Engineer: The target is the bacterial hydrogenase maturation factor HypA: MHEWALAETIIKTSINLTQEKNLSRVKEVYLKIGEIQQIDLEVFDFALKELSKGTILENAKFNFEMFPALLHCNSCGYQWSYKDSLDKLSGEEKEAIHFIPETIHVYIRCPKCGSPDFDIKEGRGVWIKDIK

The starting binder is a nanobody, numbered sequentially along its chain: QVQLVESGGGLVQAGGSLRLSCAASRSTFIVDTMGWYRQAPGKQRELVADIKRDGSTNYADSVKGRFTIARDNAKNTAYLQMNSLKPEDTAVYYCNARLLGPVNVILWGQGTQVTVSS

Backbone model:
Amino acid sequence: MHEWALAETIIKTSINLTQEKNLSRVKEVYLKIGEIQQIDLEVFDFALKELSKGTILENAKFNFEMFPALLHCNSCGYQWSYKDSLDKLSGEEKEAIHFIPETIHVYIRCPKCGSPDFDIKEGRGVWIKDIK
Amino acid sequence: QVQLVESGGGLVQAGGSLRLSCAASRSTFIVDTMGWYRQAPGKQRELVADIKRDGSTNYADSVKGRFTIARDNAKNTAYLQMNSLKPEDTAVYYCNARLLGPVNVILWGQGTQVTVSS
Repeated sequence: MHEWALAETIIKTSINLTQEKNLSRVKEVYLKIGEIQQIDLEVFDFALKELSKGTILENAKFNFEMFPALLHCNSCGYQWSYKDSLDKLSGEEKEAIHFIPETIHVYIRCPKCGSPDFDIKEGRGVWIKDIK
Repeated sequence: QVQLVESGGGLVQAGGSLRLSCAASRSTFIVDTMGWYRQAPGKQRELVADIKRDGSTNYADSVKGRFTIARDNAKNTAYLQMNSLKPEDTAVYYCNARLLGPVNVILWGQGTQVTVSS
């Protein structure tokens, strides 16, 4: 459901961008996917292929690139890698975050000051990086 | 419809100045970051400078002190002032914008040739 709604928006936006570039044919669409996003790439790829049928994108290849998440402590201003925090967690804690992302505030603390009060500065969203 | 309109390139002697302009045309997107990348023959595309909505800037080390980036948020337009130009600055300069909307989009301009003669 989430993947299908997102894929529909990406197809519509990609068609509009293709028209702006005056492309007669689309060979490739490049997408960036934030590390924090809970996107099932198999479902997403399938949805993109299905929704591209009958459009200028029908035979386009969809390329995915993951990009990292950066955390920012609201108490002390320290900035650090989400991956570094995850690498210190148990398998059970990682699994909890995978299913319920809001639990990152339960298990992850600022490595400098220990505060649970941090934001995700980067690593969210799906971006259309390029269309060729 | 969203597109980037670039202007301002050309040929200039070393030590001279050029000003590049890039406007994001009529858009329902929020223009988050605007900037320039450049690509010289036989080299990879590299960041020159960018500027966020809040005015914070980022510059490549090779251009610090010589180039200044600014933006006019009301016009969704960025400007790159290039002073003390060197032959090494010769490249195609590409405007880049990061747009926020229902889906996020990265746009590239068509590129503007900058040639600095010795």

Where do they meet?

Analyst: Mainly where the binder's CDR3 lies between a target helix and strand. Binder V103 and V105 cover target T9, I10, T13, L17 and I128. Binder N104 and I106 form backbone hydrogen bonds with the strand, and R98 and L100 rest against target W127. Every structure and outcome here comes from computation, with no experimental measurement behind it.

Engineer: Does the P102F/V103I mutant outperform the starting design?

Analyst: No, it is predicted to do far worse. Binder P102 only grazes target T9, while V103 sits among T9, I10, T13 and I128. Both edits add bulk, but the mutant has no reliable pose to show what goes wrong.

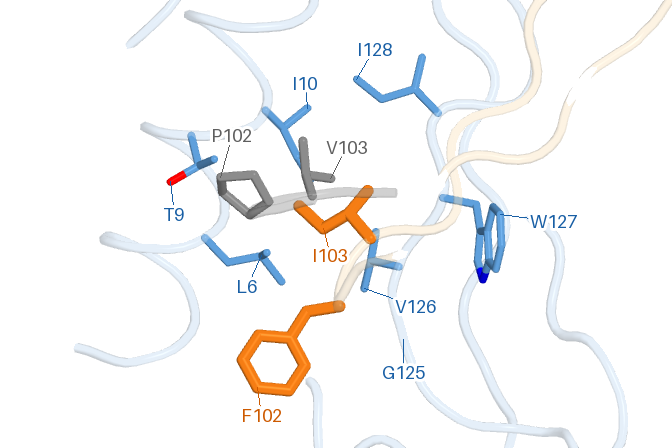
P102F/V103I overlaid on the earlier pose near target T9, I10 and I128, with old side chains gray, new ones orange and target residues blue. Dashes in these pictures mark polar contacts in a single prediction; the description keeps to bonds found in a majority of the models.

Engineer: Will P102F/V105I let the binder engage more strongly?

Analyst: No, much less strongly in the prediction. Binder V105 lies against target L17 and I128. Isoleucine keeps that hydrophobic character, yet the complex again cannot be placed with confidence. Both mutants share P102F, but neither isolates it.

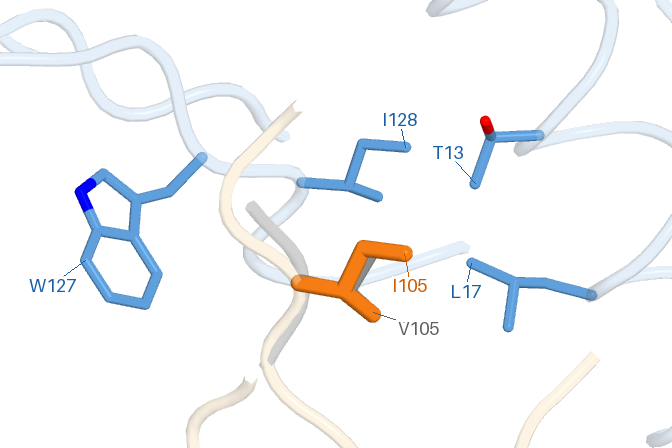
V105I overlaid on the earlier pose near target T13, L17 and I128.

Engineer: Would you expect L99F/V105M/I106V to help?

Analyst: No, it should hinder engagement greatly. Binder L99 brushes target W127, V105 meets L17 and I128, and I106 lies against W127 and K129. The replacements are all hydrophobic but differently shaped, and no dependable pose emerges. The starting design stays.

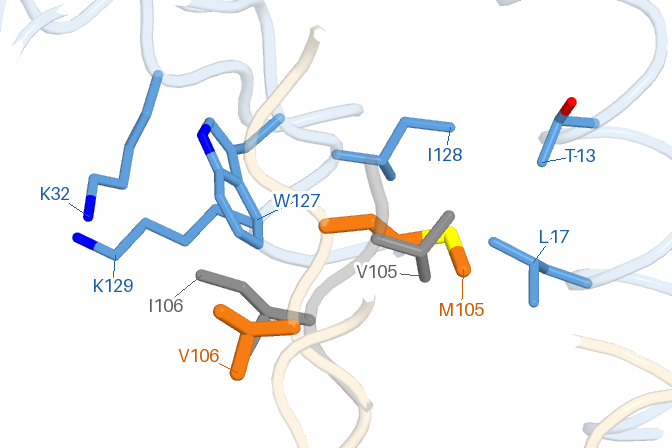
V105M/I106V overlaid on the earlier pose near target L17, W127 and K129.

Engineer: Any binding penalty from I30T/R98E/V105I?

Analyst: None; it is a predicted bonus, and this becomes the best design so far. Binder R98 puts a positive charge near target K32. Glutamate plausibly relieves that repulsion while still resting on W127. Binder I105 keeps target L17 and trades I128 for T13, while position 30, in CDR1, has no lasting contact either way. The edits share the credit.

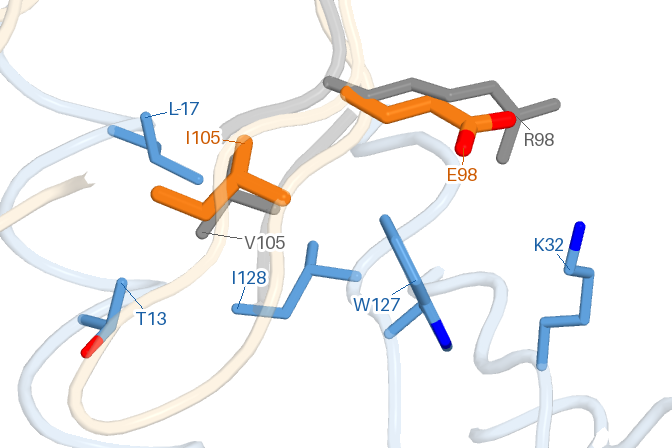
R98E/V105I near target K32, W127, T13 and L17.

Engineer: Is it correct that D54H/V103Y outperforms that design?

Analyst: No, it underperforms by a wide predicted margin, with no trustworthy pose. Binder D54, in CDR2, makes no steady contact, whereas V103 is tucked between the target's helix and I128. Tyrosine may be too large there, though D54H could contribute.

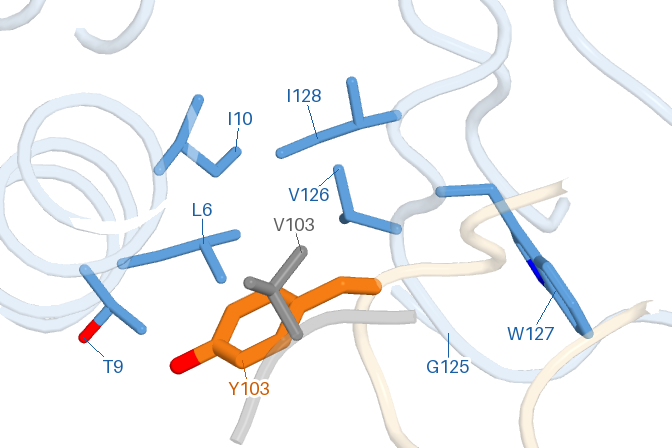
V103Y overlaid on the earlier pose near target T9, I10 and I128.

Engineer: Will P102F/V103I, now added to I30T/R98E/V105I, strengthen engagement?

Analyst: Yes, the prediction is stronger, and both edits carry forward. Where proline only skims target T9, F102 spreads over A5, L6 and T9. Binder I103 keeps valine's partners with an extra carbon. The added hydrophobic coverage probably helps. This same pair fares very badly on the starting design, so its effect depends on the rest of the binder.

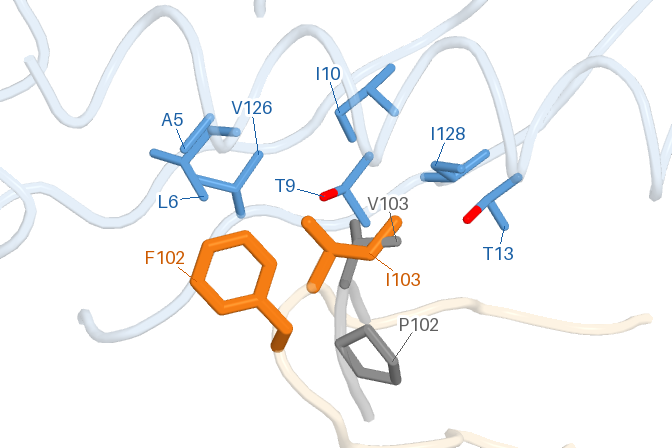
P102F/V103I near target A5, L6, T9, I10 and I128.

Engineer: Would you expect the binder's D32E/M34L to help?

Analyst: Yes, it should help, and it becomes the best design so far. Neither CDR1 position holds a steady target contact before or after, so the contacts don't explain the gain. An indirect effect on loop shape is possible.

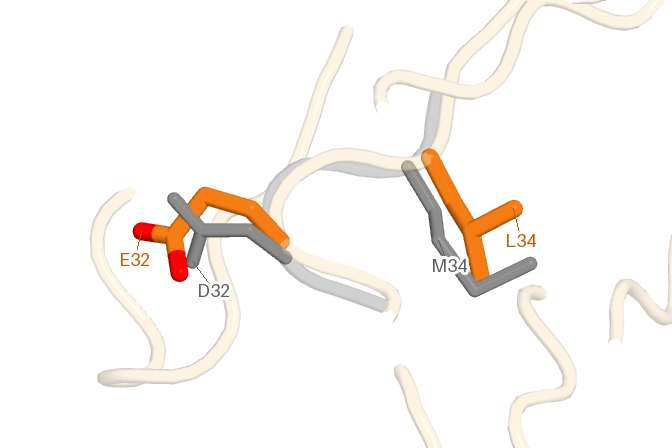
D32E/M34L, with no target residue close enough to be drawn.

Engineer: Any penalty from N104M/I105M?

Analyst: Yes, a large predicted one, and the pose becomes uncertain. Binder N104 hydrogen-bonds through its backbone to target V126 and I128 and leans on W127, while I105 covers T13 and L17. Methionine can make the same backbone bonds, so the trouble may lie in side-chain fit or loop conformation.

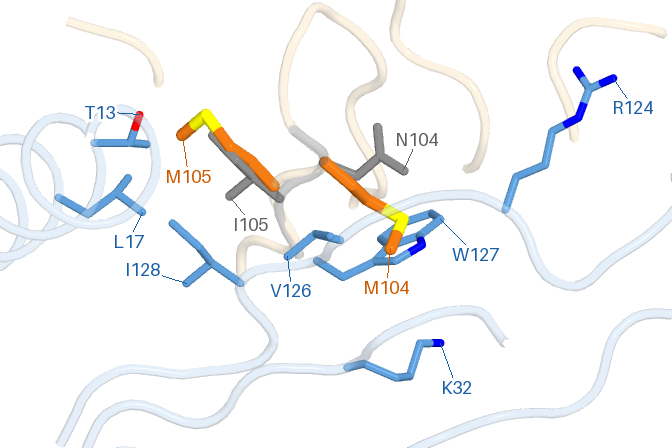
N104M/I105M overlaid on the earlier pose near target T13, L17, V126 and W127.

Engineer: Does N104Y/I106K beat the best design so far?

Analyst: No, it is predicted to fall far short, with no settled pose. Both binder positions pair with the target strand and touch W127. Tyrosine adds considerable bulk, and lysine at 106 would bring a positive charge beside target K129. Either could disturb the pairing.

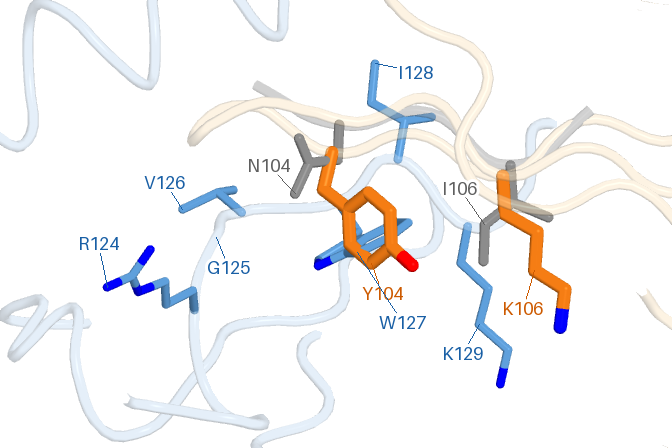
N104Y/I106K overlaid on the earlier pose near target V126, W127 and K129.

Engineer: Will F102H/I105L let it engage more strongly?

Analyst: No, far less strongly in the model. The smaller, more polar H102 loses target L6 and hardly reaches T9. Binder L105 keeps L17 but shifts from T13 to I128. Both edits give up contact with the helix, a likely source of the loss.

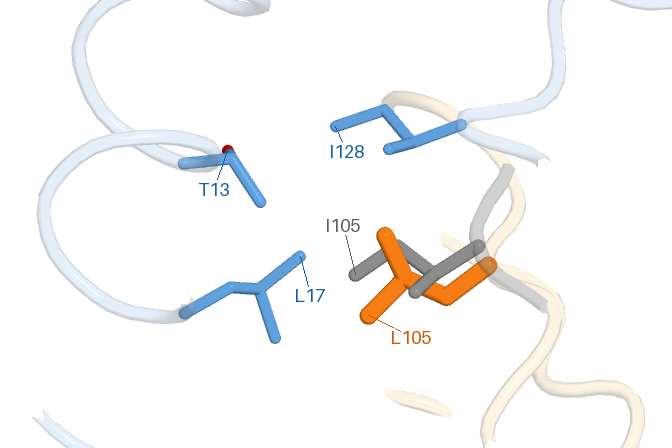
I105L near target T13, L17 and I128.

Engineer: Would you expect E98R/I103V/I105V to help?

Analyst: No, it should hinder engagement. These reversions put binder R98's positive charge back near target K32, and both valines lose target T13. That fits a preference for isoleucine's reach and for avoiding like charges, without separating the two effects.

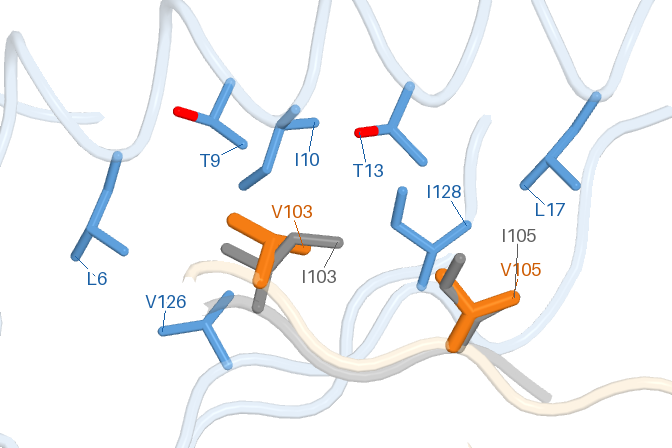
I103V/I105V near target T9, I10, T13, L17 and I128.

Engineer: Any penalty from R26T/N104R?

Analyst: Yes, a heavy computed penalty. In the best design so far, binder R26 in CDR1 forms a salt bridge with target E20, which threonine cannot do. Arginine at 104 brings a long, charged side chain to a strand near target R124 and K32. Without a credible pose, either explanation remains a guess.

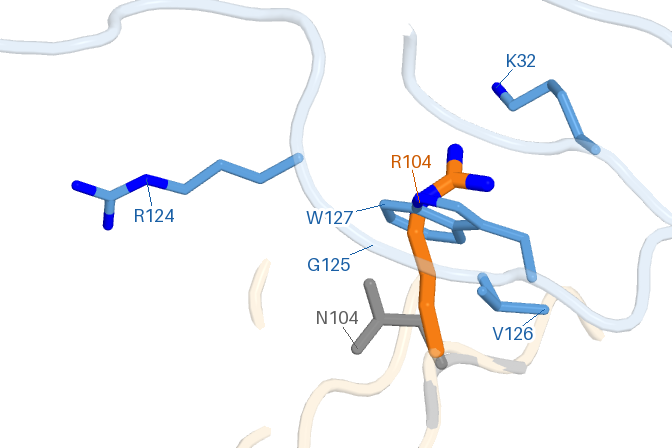
N104R overlaid on the earlier pose near target K32, R124 and W127.

Engineer: Does R26L/F102L outperform the best design so far?

Analyst: No, it is predicted to underperform. Binder L26 loses the salt bridge, although framework Q1 now touches target E20. L102 loses target L6 and only grazes T9, suggesting that hydrophobicity without the ring's reach is not enough.

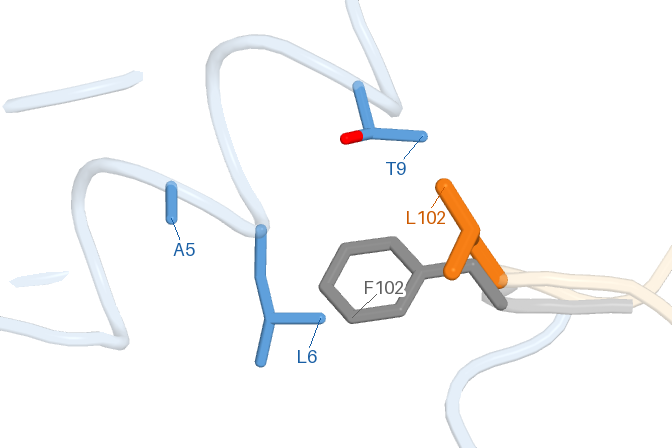
F102L near target A5, L6 and T9.

Engineer: Will L100Q/F102P strengthen engagement?

Analyst: No, modelled engagement is much weaker. Polar Q100 comes away from target W127, and P102 gives up L6 and retains little of T9. Binder I105 moves from target T13 to I128, while I103 gains V126 and framework V2 gains E20. Those new contacts apparently cannot replace the lost hydrophobic packing.

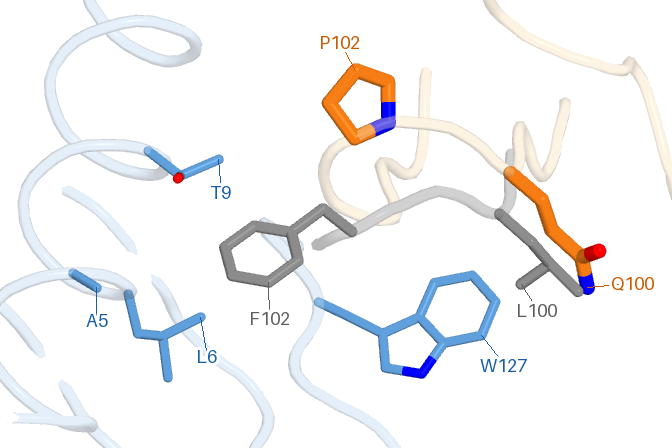
L100Q/F102P near target L6, T9 and W127.

Engineer: Would you expect R26K/L100F to help?

Analyst: No, it should be a hindrance. Binder K26 keeps the positive charge but not the salt bridge, and Q1 meets target E20 instead. Arginine's longer reach may matter. F100 still lies against target W127, though its fit could also differ from leucine's.

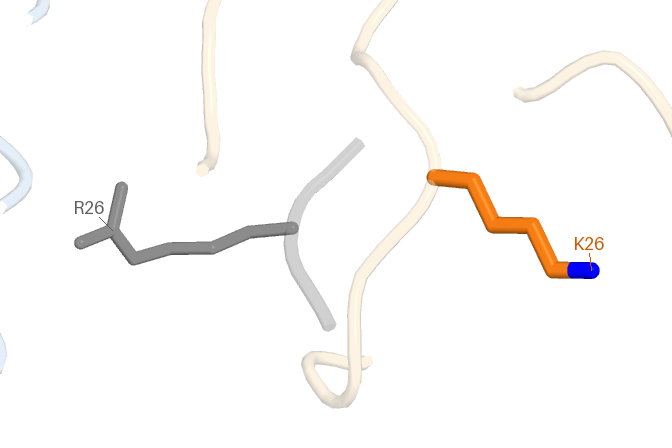
R26K, with the old binder laid onto the new pose and no target residue close enough to be drawn.

Engineer: Any penalty from R26N/N104V?

Analyst: Yes, a large one in the prediction, which finds no convincing pose. Neutral N26 cannot form a salt bridge with target E20. Valine generally suits strands and is close to asparagine in size, so bulk alone is an unlikely explanation at binder position 104.

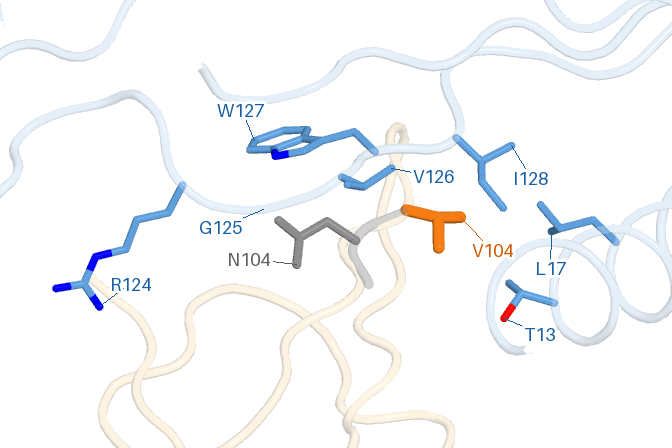
N104V near target V126, W127 and I128.

Engineer: Is it correct that L100Y/F102D outperforms the best design so far?

Analyst: No, its predicted binding is weaker. Binder Y100 keeps the contact with target W127, but D102 loses L6 and scarcely touches T9. A short, charged side chain seems poorly suited to that patch, although tyrosine may play a part.

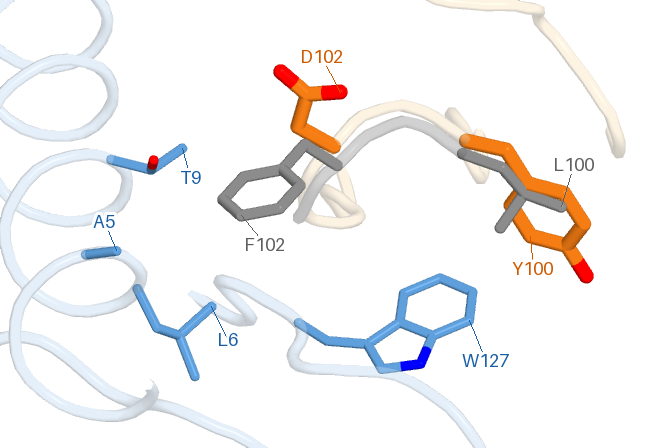
L100Y/F102D near target L6, T9 and W127.

Engineer: Which design is best overall?

Analyst: The one carrying I30T/D32E/M34L/R98E/P102F/V103I/V105I. It is predicted to be far better than the start, with a moderately confident interface: QVQLVESGGGLVQAGGSLRLSCAASRSTFTVETLGWYRQAPGKQRELVADIKRDGSTNYADSVKGRFTIARDNAKNTAYLQMNSLKPEDTAVYYCNAELLGFINIILWGQGTQVTVSS

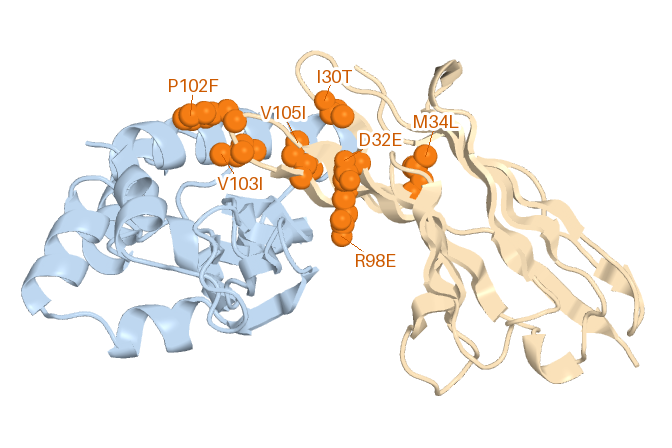
The whole final complex, with the target pale blue, the binder pale orange and side chains that differ from the start as orange spheres.

Engineer: So what does this target want from a binder?

Analyst: The predictions favor a CDR3 that pairs with the target strand while covering the neighboring helix with hydrophobic side chains. On the helix side, that means binder F102 on target L6 and T9, I103 among T9, I10, T13 and I128, and I105 on T13 and L17. On the strand side, binder N104 and I106 supply the backbone hydrogen bonds and join L100 and E98 against target W127. At the edge, they favor binder R26 for its salt bridge with target E20.

They disfavor positive charge at binder 98 near target K32, smaller or polar residues at 102, tyrosine at 103, glutamine at 100, lysine at 106, and every replacement tried for N104 or R26. All these edits come in combinations, so each preference is an inference and may depend on the surrounding sequence.